# Side-chain swaps in a nanobody against ribosomal protein eS19

The target was the small ribosomal subunit protein eS19 from Thermococcus kodakarensis.

Target sequence: MATVYDVPGDLLVERVAKALKEVPEIKPPEWAPFVKTGRHKERLPEQEDWWYYRVASVFRKVYIDGPVGIERLRTWYGGRKNRGHAPEHFYKAGGSIIRKALQQLEAAGFVQKVPGEGRIVTPKGQSFLDKIATELKKELEEQIPELKKY

Starting nanobody (VHH), numbered sequentially along the chain: DVQLVESGGGLVQPGGSLRLSCAASGFTFIILAMGWFRQAPGKEREFIGAIRVSSGSTYYAVSEKGRFTISRDNSKNTLYLQMNSLRPEDTAVYYCAAFVSYYNRYGNPDFDIYWGQGTLVTVSS

Co-folded model of the target and the binder:
Amino acid sequence: MATVYDVPGDLLVERVAKALKEVPEIKPPEWAPFVKTGRHKERLPEQEDWWYYRVASVFRKVYIDGPVGIERLRTWYGGRKNRGHAPEHFYKAGGSIIRKALQQLEAAGFVQKVPGEGRIVTPKGQSFLDKIATELKKELEEQIPELKKY
Amino acid sequence: DVQLVESGGGLVQPGGSLRLSCAASGFTFIILAMGWFRQAPGKEREFIGAIRVSSGSTYYAVSEKGRFTISRDNSKNTLYLQMNSLRPEDTAVYYCAAFVSYYNRYGNPDFDIYWGQGTLVTVSS
Repeated sequence: MATVYDVPGDLLVERVAKALKEVPEIKPPEWAPFVKTGRHKERLPEQEDWWYYRVASVFRKVYIDGPVGIERLRTWYGGRKNRGHAPEHFYKAGGSIIRKALQQLEAAGFVQKVPGEGRIVTPKGQSFLDKIATELKKELEEQIPELKKY
Repeated sequence: DVQLVESGGGLVQPGGSLRLSCAASGFTFIILAMGWFRQAPGKEREFIGAIRVSSGSTYYAVSEKGRFTISRDNSKNTLYLQMNSLRPEDTAVYYCAAFVSYYNRYGNPDFDIYWGQGTLVTVSS
């Protein structure tokens, strides 16, 4: 039996994103295809899939850091302003995308709001993530037998 | 600070036309696109369409039926929404949005959305 902590985060997010496609409350916003048609479109072959990766990322972050507030998530998902040729400055994410992801996770019963504390995963959400993590770890142990010995 | 200011809302009869404007100012970011959303009472905010700043190409919501046209005046940094054949169900607060570029914590390009205050459109006899 494994948990979210027992597997690489990037691999877990990929597997969770695929699993979330079967969850009816998790669905791309209508504008999602539009935002991935820029000059870097060759890196994203399925436009709807980026939303599932974002929701999976937020889901995992709430599992690890929960209870977590919107402000901490906005800082985590921030970065640096793109000012063209001007020097780059710190950017705190605006929250709109994060809130939509949390809203869908709450509607699915995976995350809940704790007044004054932020968001935490529910028992349903924990089981969903830990099941996927257990399957992923089993697959990794078959590919890298050394993981079983230690 | 960044600002998006919508104008042109008001009361219009069914079948009428209305043109909304949105002026953008104070942006120190690269703006990738600008767009329109609306929110009817008791409903979630709904995407109408967007226009790319660099190319002028437009993208409309699947549900949009061709009654609305998005355009942009580059010289004035102003976004427009032309609404024709208005119906009572078009009654909503209309929001201007700017899709801005930033680099996430891993150095990869990402985007965010800035919102205006909204302008009310009422379609009623």

All structures and binding outcomes were computed, and none was measured.

## F29L and A50L

In the starting binder, F29 of CDR1 lay against target K81 and Y91, and A50 of CDR2 against target F34. Introducing F29L and A50L improved predicted binding, and this design became the current lead. Both leucines kept the same partners. The larger side chain at position 50 may have covered F34 better, although this design did not separate the swaps.

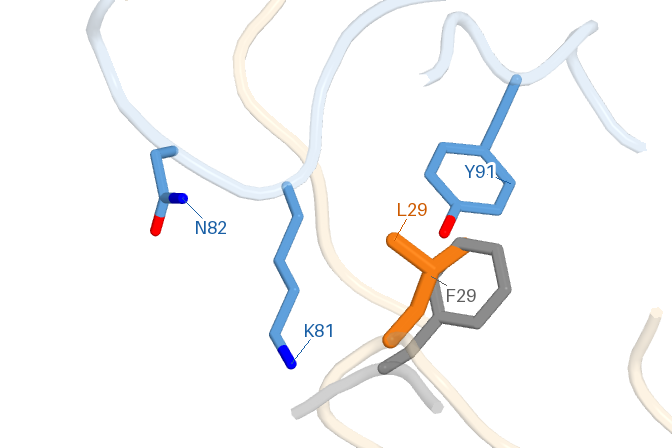
F29L beside target K81, N82 and Y91, with the old side chain gray, the new one orange and target residues blue. Here and below, any dashes link polar atoms that lie close in one sampled model; the text goes by what most predictions agree on, which may be fewer bonds.

## N104D

Binder N104, in CDR3, only grazed target G78 and G79. Variant N104D was predicted to be probably weaker than the current lead and was dropped. The aspartate contacted target K81, including a backbone hydrogen bond, but the pose shifted. Binder E44 lost its salt bridge to target K100, which may have outweighed the gain.

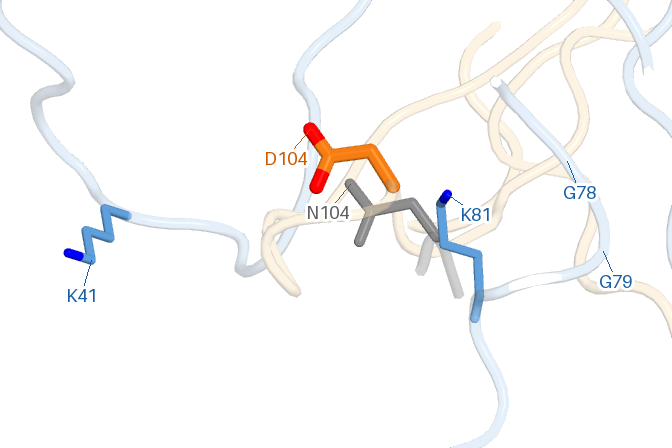
N104D with target K41, G78, G79 and K81.

## L50A and P109I

Binder L50 rested on target F34, and P109 of CDR3 on target G38 and R39. The predicted effect of L50A with P109I was negative, and neither was kept. A50 still touched F34, while I109 only brushed target T37, G38 and H40. Looser packing at either site could have been responsible.

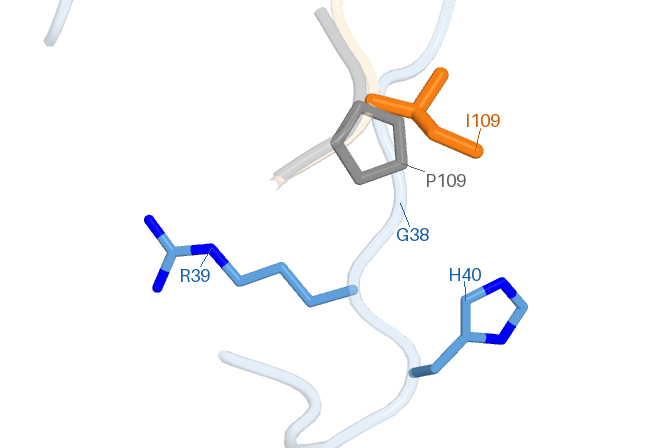
P109I with target G38, R39 and H40.

## L50A

Made alone, L50A shortened the binder side chain facing target F34. Predicted binding declined, so leucine stayed. Alanine still reached F34, but binder R105 lost its hydrogen bond to the backbone of target W76. A methyl group probably buried too little of the aromatic ring, suggesting that A50L had contributed to the earlier gain.

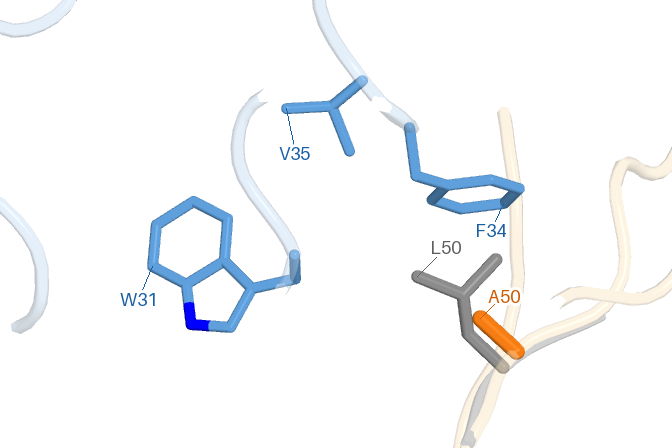
L50A with target W31, F34 and V35.

## D110N

Binder D110, in CDR3, formed a salt bridge with target R54. Variant D110N was modelled as a weaker binder and was set aside. Asparagine still hydrogen-bonded to R54. Because it is similar in size to aspartate but neutral, the missing charge was the likely cause.

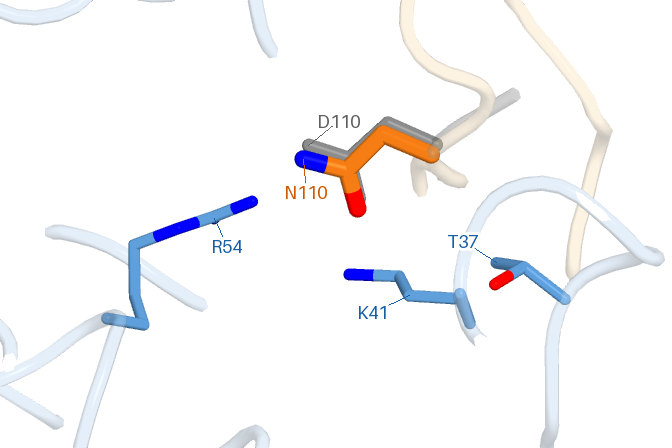
D110N with target T37, K41 and R54.

## T28V

Binder T28, in CDR1, made a backbone hydrogen bond with target K81 and another hydrogen bond to target Y91. The computed effect of T28V was neutral, leaving the current lead unchanged. Valine lost both bonds and packed against K81, so those bonds were apparently dispensable or offset by the packing.

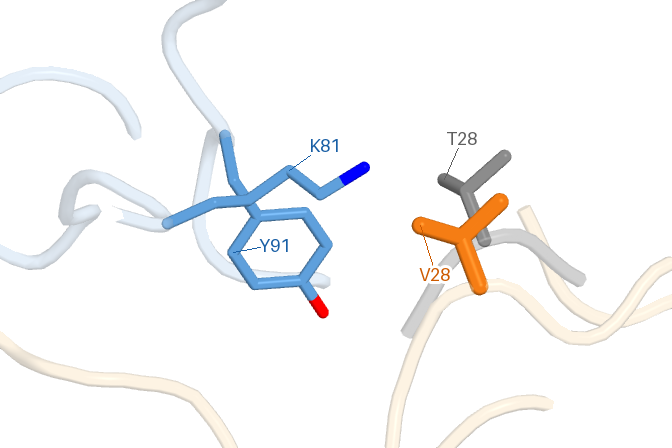
T28V with target K81 and Y91.

## L29F and F111Y

Binder L29 touched target K81 and Y91, while F111 of CDR3 sat among target W31, V35, K36, T37, W50 and I97. Introducing L29F and F111Y lowered predicted binding, and the pair was dropped. In a shifted pose, F29 kept the same partners, whereas Y111 packed against only K36 and hydrogen-bonded to the T37 backbone. The decline could not be assigned to either swap.

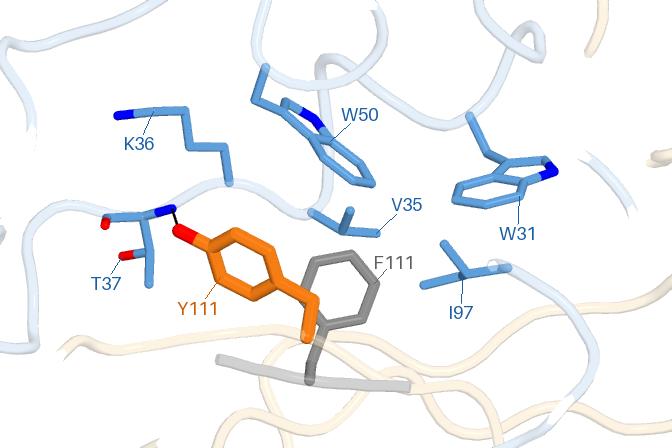
F111Y with target W31, V35, K36, T37, W50 and I97.

## V53T and Y114I

Binder V53, in CDR2, had no stable target contact, while Y114 of CDR3 hydrogen-bonded to the backbone of target K92 and touched G94. The variant carrying V53T and Y114I was predicted to bind better and became the current lead.

T53 also lacked a stable contact, and I114 only skimmed target Y91. Elsewhere, binder Y102 and D112 gained contacts with Y91, and binder R105 a backbone hydrogen bond with target G78. Removing the bulky tyrosine may have let CDR3 settle, but neither swap was tested alone.

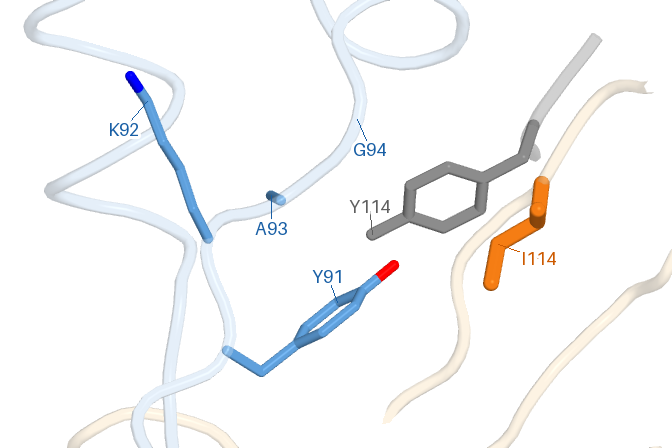
Y114I with target Y91, K92, A93 and G94.

## D110E

D110E lengthened the binder's acidic partner for target R54 by one methylene. Its predicted effect was negative, so aspartate was retained. The salt bridge survived, but binder Y103 lost its backbone pairing with target R80. Taken with D110N, this suggested that the site needed both the charge and the short reach of aspartate.

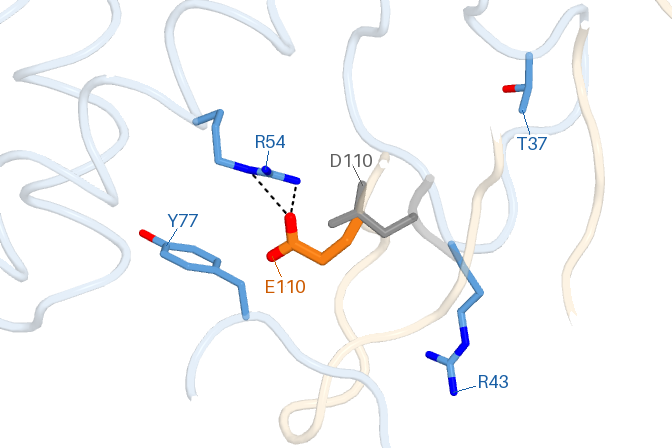
D110E with target T37, R43, R54 and Y77.

## R52W

Binder R52, in CDR2, donated a hydrogen bond to the backbone of target F34. Introducing R52W reduced predicted binding, and the swap was discarded. Tryptophan lay against target F34 and V35 without that bond, and binder L50 lost contact with F34. The large ring may have crowded out useful packing.

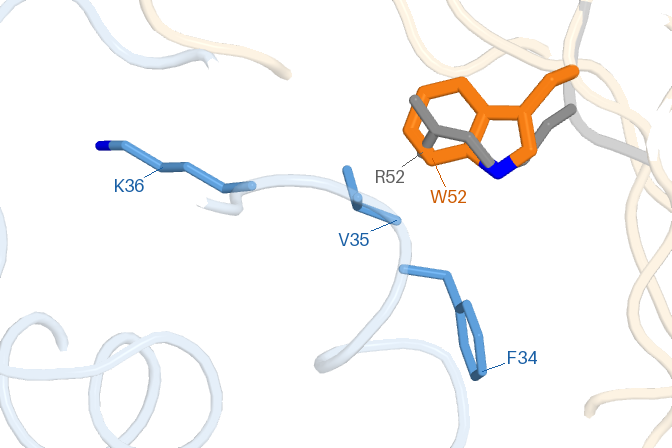
R52W with target F34, V35 and K36.

## Y103Q

Binder Y103, in CDR3, paired backbone to backbone with target R80. Variant Y103Q was modelled as equivalent to the current lead and was not adopted. Glutamine kept the pairing and added packing and a hydrogen bond with R80. Losses elsewhere, including the bond from binder W115 to target S96, may have cancelled the benefit.

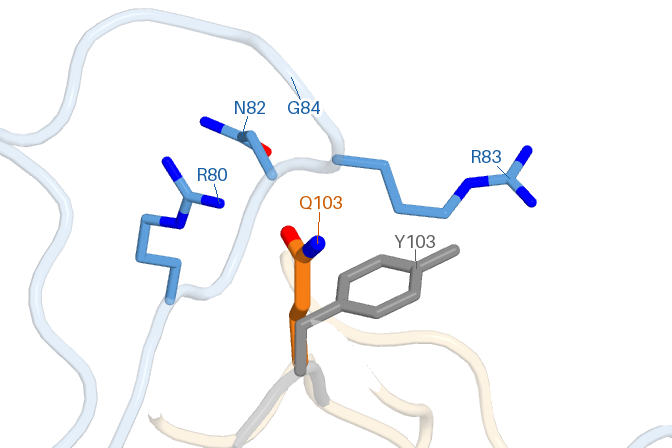
Y103Q with target R80, N82, R83 and G84.

## Y102M and I113Q

In CDR3, binder Y102 hydrogen-bonded to the backbone of target Y77 and touched G78, G79 and Y91, while binder I113 lay on target W31 and I97. The computed effect of Y102M with I113Q was negative, and both were dropped. M102 retained only G79, whereas Q113 kept its partners and bonded to target S96. Either the lost tyrosine contacts or a polar amide on a hydrophobic surface could have caused the decline.

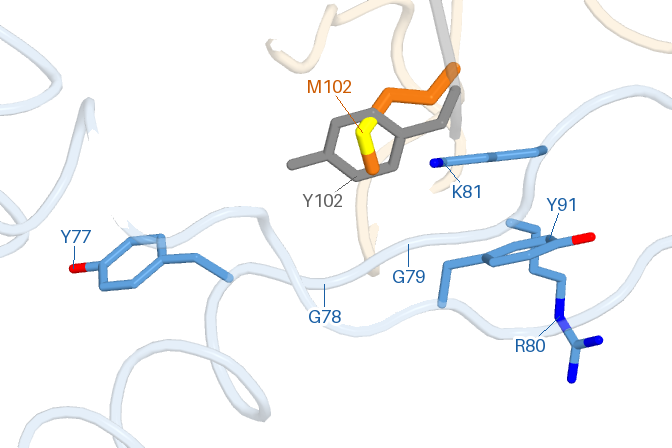
Y102M with target Y77, G78, G79, R80, K81 and Y91.

## L50V

L50V placed a smaller branched side chain where the binder met target F34. It produced no appreciable shift in predicted binding, and leucine remained. Valine kept the F34 contact and apparently supplied enough hydrophobic bulk where alanine had not.

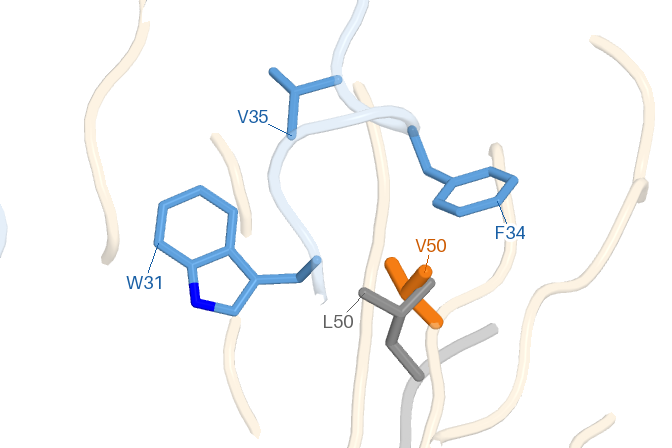
L50V with target W31, F34 and V35.

## F111Y

In the current lead, binder F111 contacted target W31, V35, T37, W50 and I97. Variant F111Y was predicted to be an improved binder and was carried forward as the current lead.

Y111 packed against target K36 and W50, a smaller set of partners that did not itself explain the gain. The benefit may have arisen elsewhere, as binder T28, L32 and L50 gained contacts with target R83, T37 and W31, respectively. The earlier decline with this swap could have reflected the accompanying L29F or the absence of V53T and Y114I.

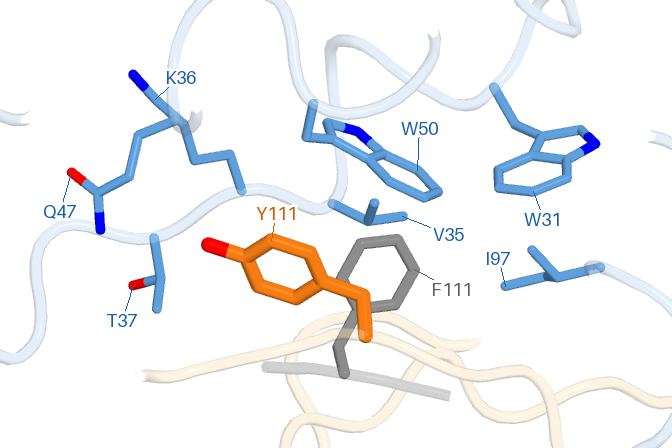
F111Y with target W31, V35, K36, T37, Q47, W50 and I97.

## L29D and N104H

Binder L29 rested against target K81 and Y91, and binder N104 lightly touched target G78 and G79. The predicted effect of L29D with N104H was negative, so neither was kept. D29 had no stable target contact, and H104 only grazed K81. Lost hydrophobic packing at position 29 was a plausible cause, though it was not isolated.

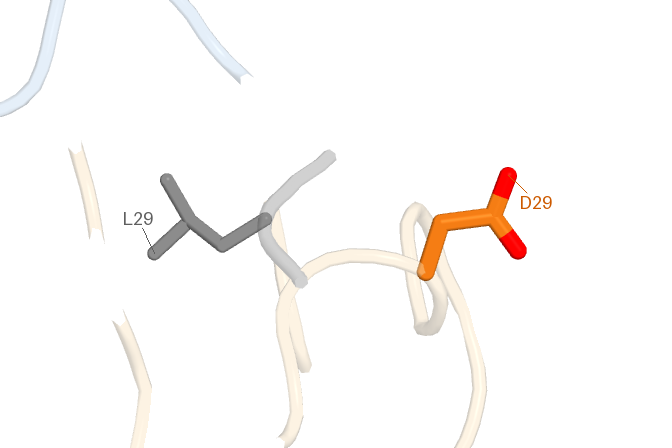
L29D, with the old binder laid onto the new pose and no target residue near enough to draw.

## Y102L and Y103K

Binder Y102 bonded to the backbone of target Y77 and touched G78, G79 and Y91, while binder Y103 paired with target R80 and lay on N82. Introducing Y102L and Y103K weakened predicted binding, and the current lead stood. L102 touched target K81 and Y91 but lacked the Y77 bond. K103 made a backbone hydrogen bond with K81 and sat near target R83, so charge repulsion may have compounded the lost contacts.

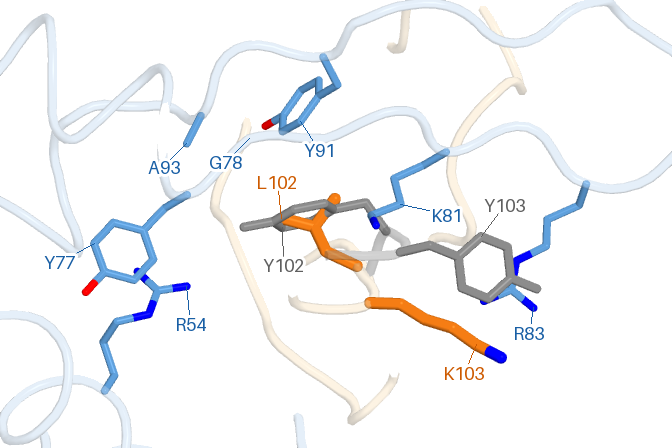
Y102L and Y103K with target R54, Y77, G78, K81, R83, Y91 and A93.

## I30S and Y103R

Binder I30, in CDR1, and Y103 both lay against target N82, with backbone hydrogen bonds to target N82 and R80, respectively. The variant with I30S and Y103R was modelled as a poorer binder and was dropped. S30 hydrogen-bonded to N82 and R103 kept the R80 pairing, but neither packed against N82. That loss, or added positive charge beside a basic loop, may have been the cost.

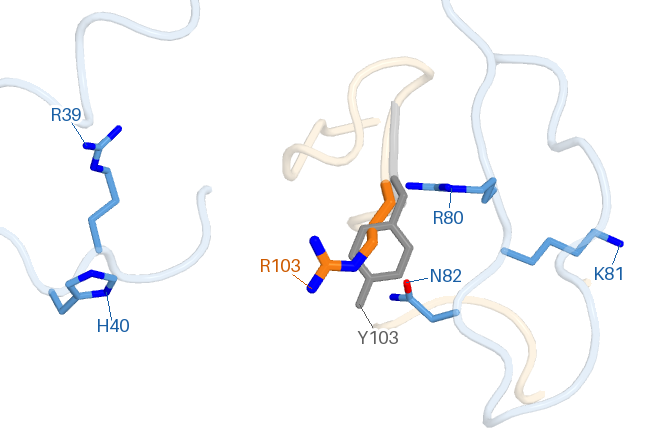
Y103R with target R39, H40, R80, K81 and N82.

## F99M and Y103L

Binder F99, in CDR3, sat against target W31 and V35, while binder Y103 engaged target R80 and N82. The predicted effect of F99M with Y103L was strongly negative, and the pair was discarded. The complex could not be modelled reliably, so no new contacts were available to explain the result. Removing two aromatic rings may have loosened two parts of the interface at once.

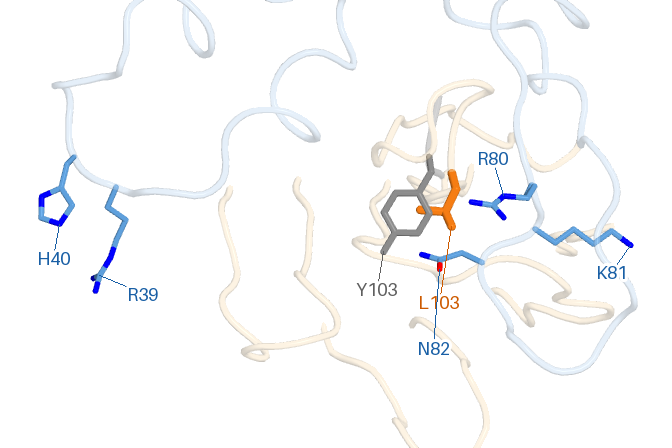
Y103L with target R39, H40, R80, K81 and N82.

## F29L, A50L, V53T, F111Y and Y114I combined

The best design overall carried these five swaps. It was predicted to bind far better than the starting nanobody, and its interface was modelled with confidence.

Final sequence: DVQLVESGGGLVQPGGSLRLSCAASGFTLIILAMGWFRQAPGKEREFIGLIRTSSGSTYYAVSEKGRFTISRDNSKNTLYLQMNSLRPEDTAVYYCAAFVSYYNRYGNPDYDIIWGQGTLVTVSS

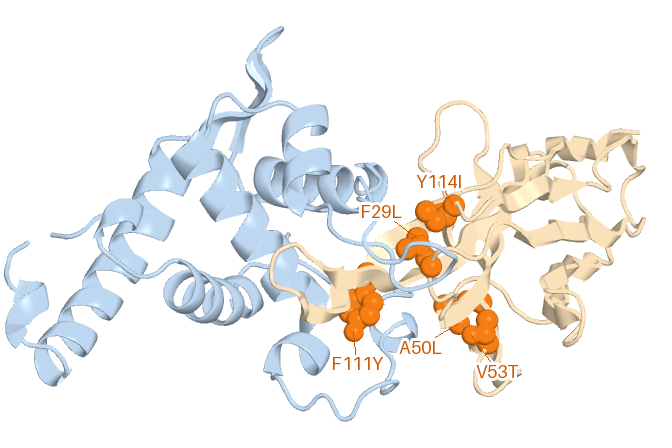
The final complex, with the target pale blue, the binder pale orange and side chains that differ from the start as orange spheres.

## What the predictions favored

The predictions favored hydrophobic cover for target W31, F34 and V35, supplied by binder L32, F37, F47, L50, Y59, F99 and I113. Position 50 did best with a branched aliphatic side chain, either leucine or valine. Tyrosine was preferred at binder position 111, against target K36 and W50, once the other four swaps were present.

Two polar contacts resisted the replacements tried: binder D110 with target R54, and binder R52 with the backbone of target F34. Along target residues 77 to 83 and Y91, the favored binder had aliphatic residues at 29 and 30, tyrosine at 102, and tyrosine or glutamine at 103. Threonine at 53 and isoleucine at 114 were favored as a pair.

In the binder, the predictions argued against alanine at 50, tryptophan at 52, and a neutral or longer replacement for D110. Less certainly, because the evidence was tentative or came from paired swaps, they also disfavored aspartate at 29 or 104, positive charge at 103, loss of the tyrosine at 102, and removal of the aromatic rings at 99 and 103 together.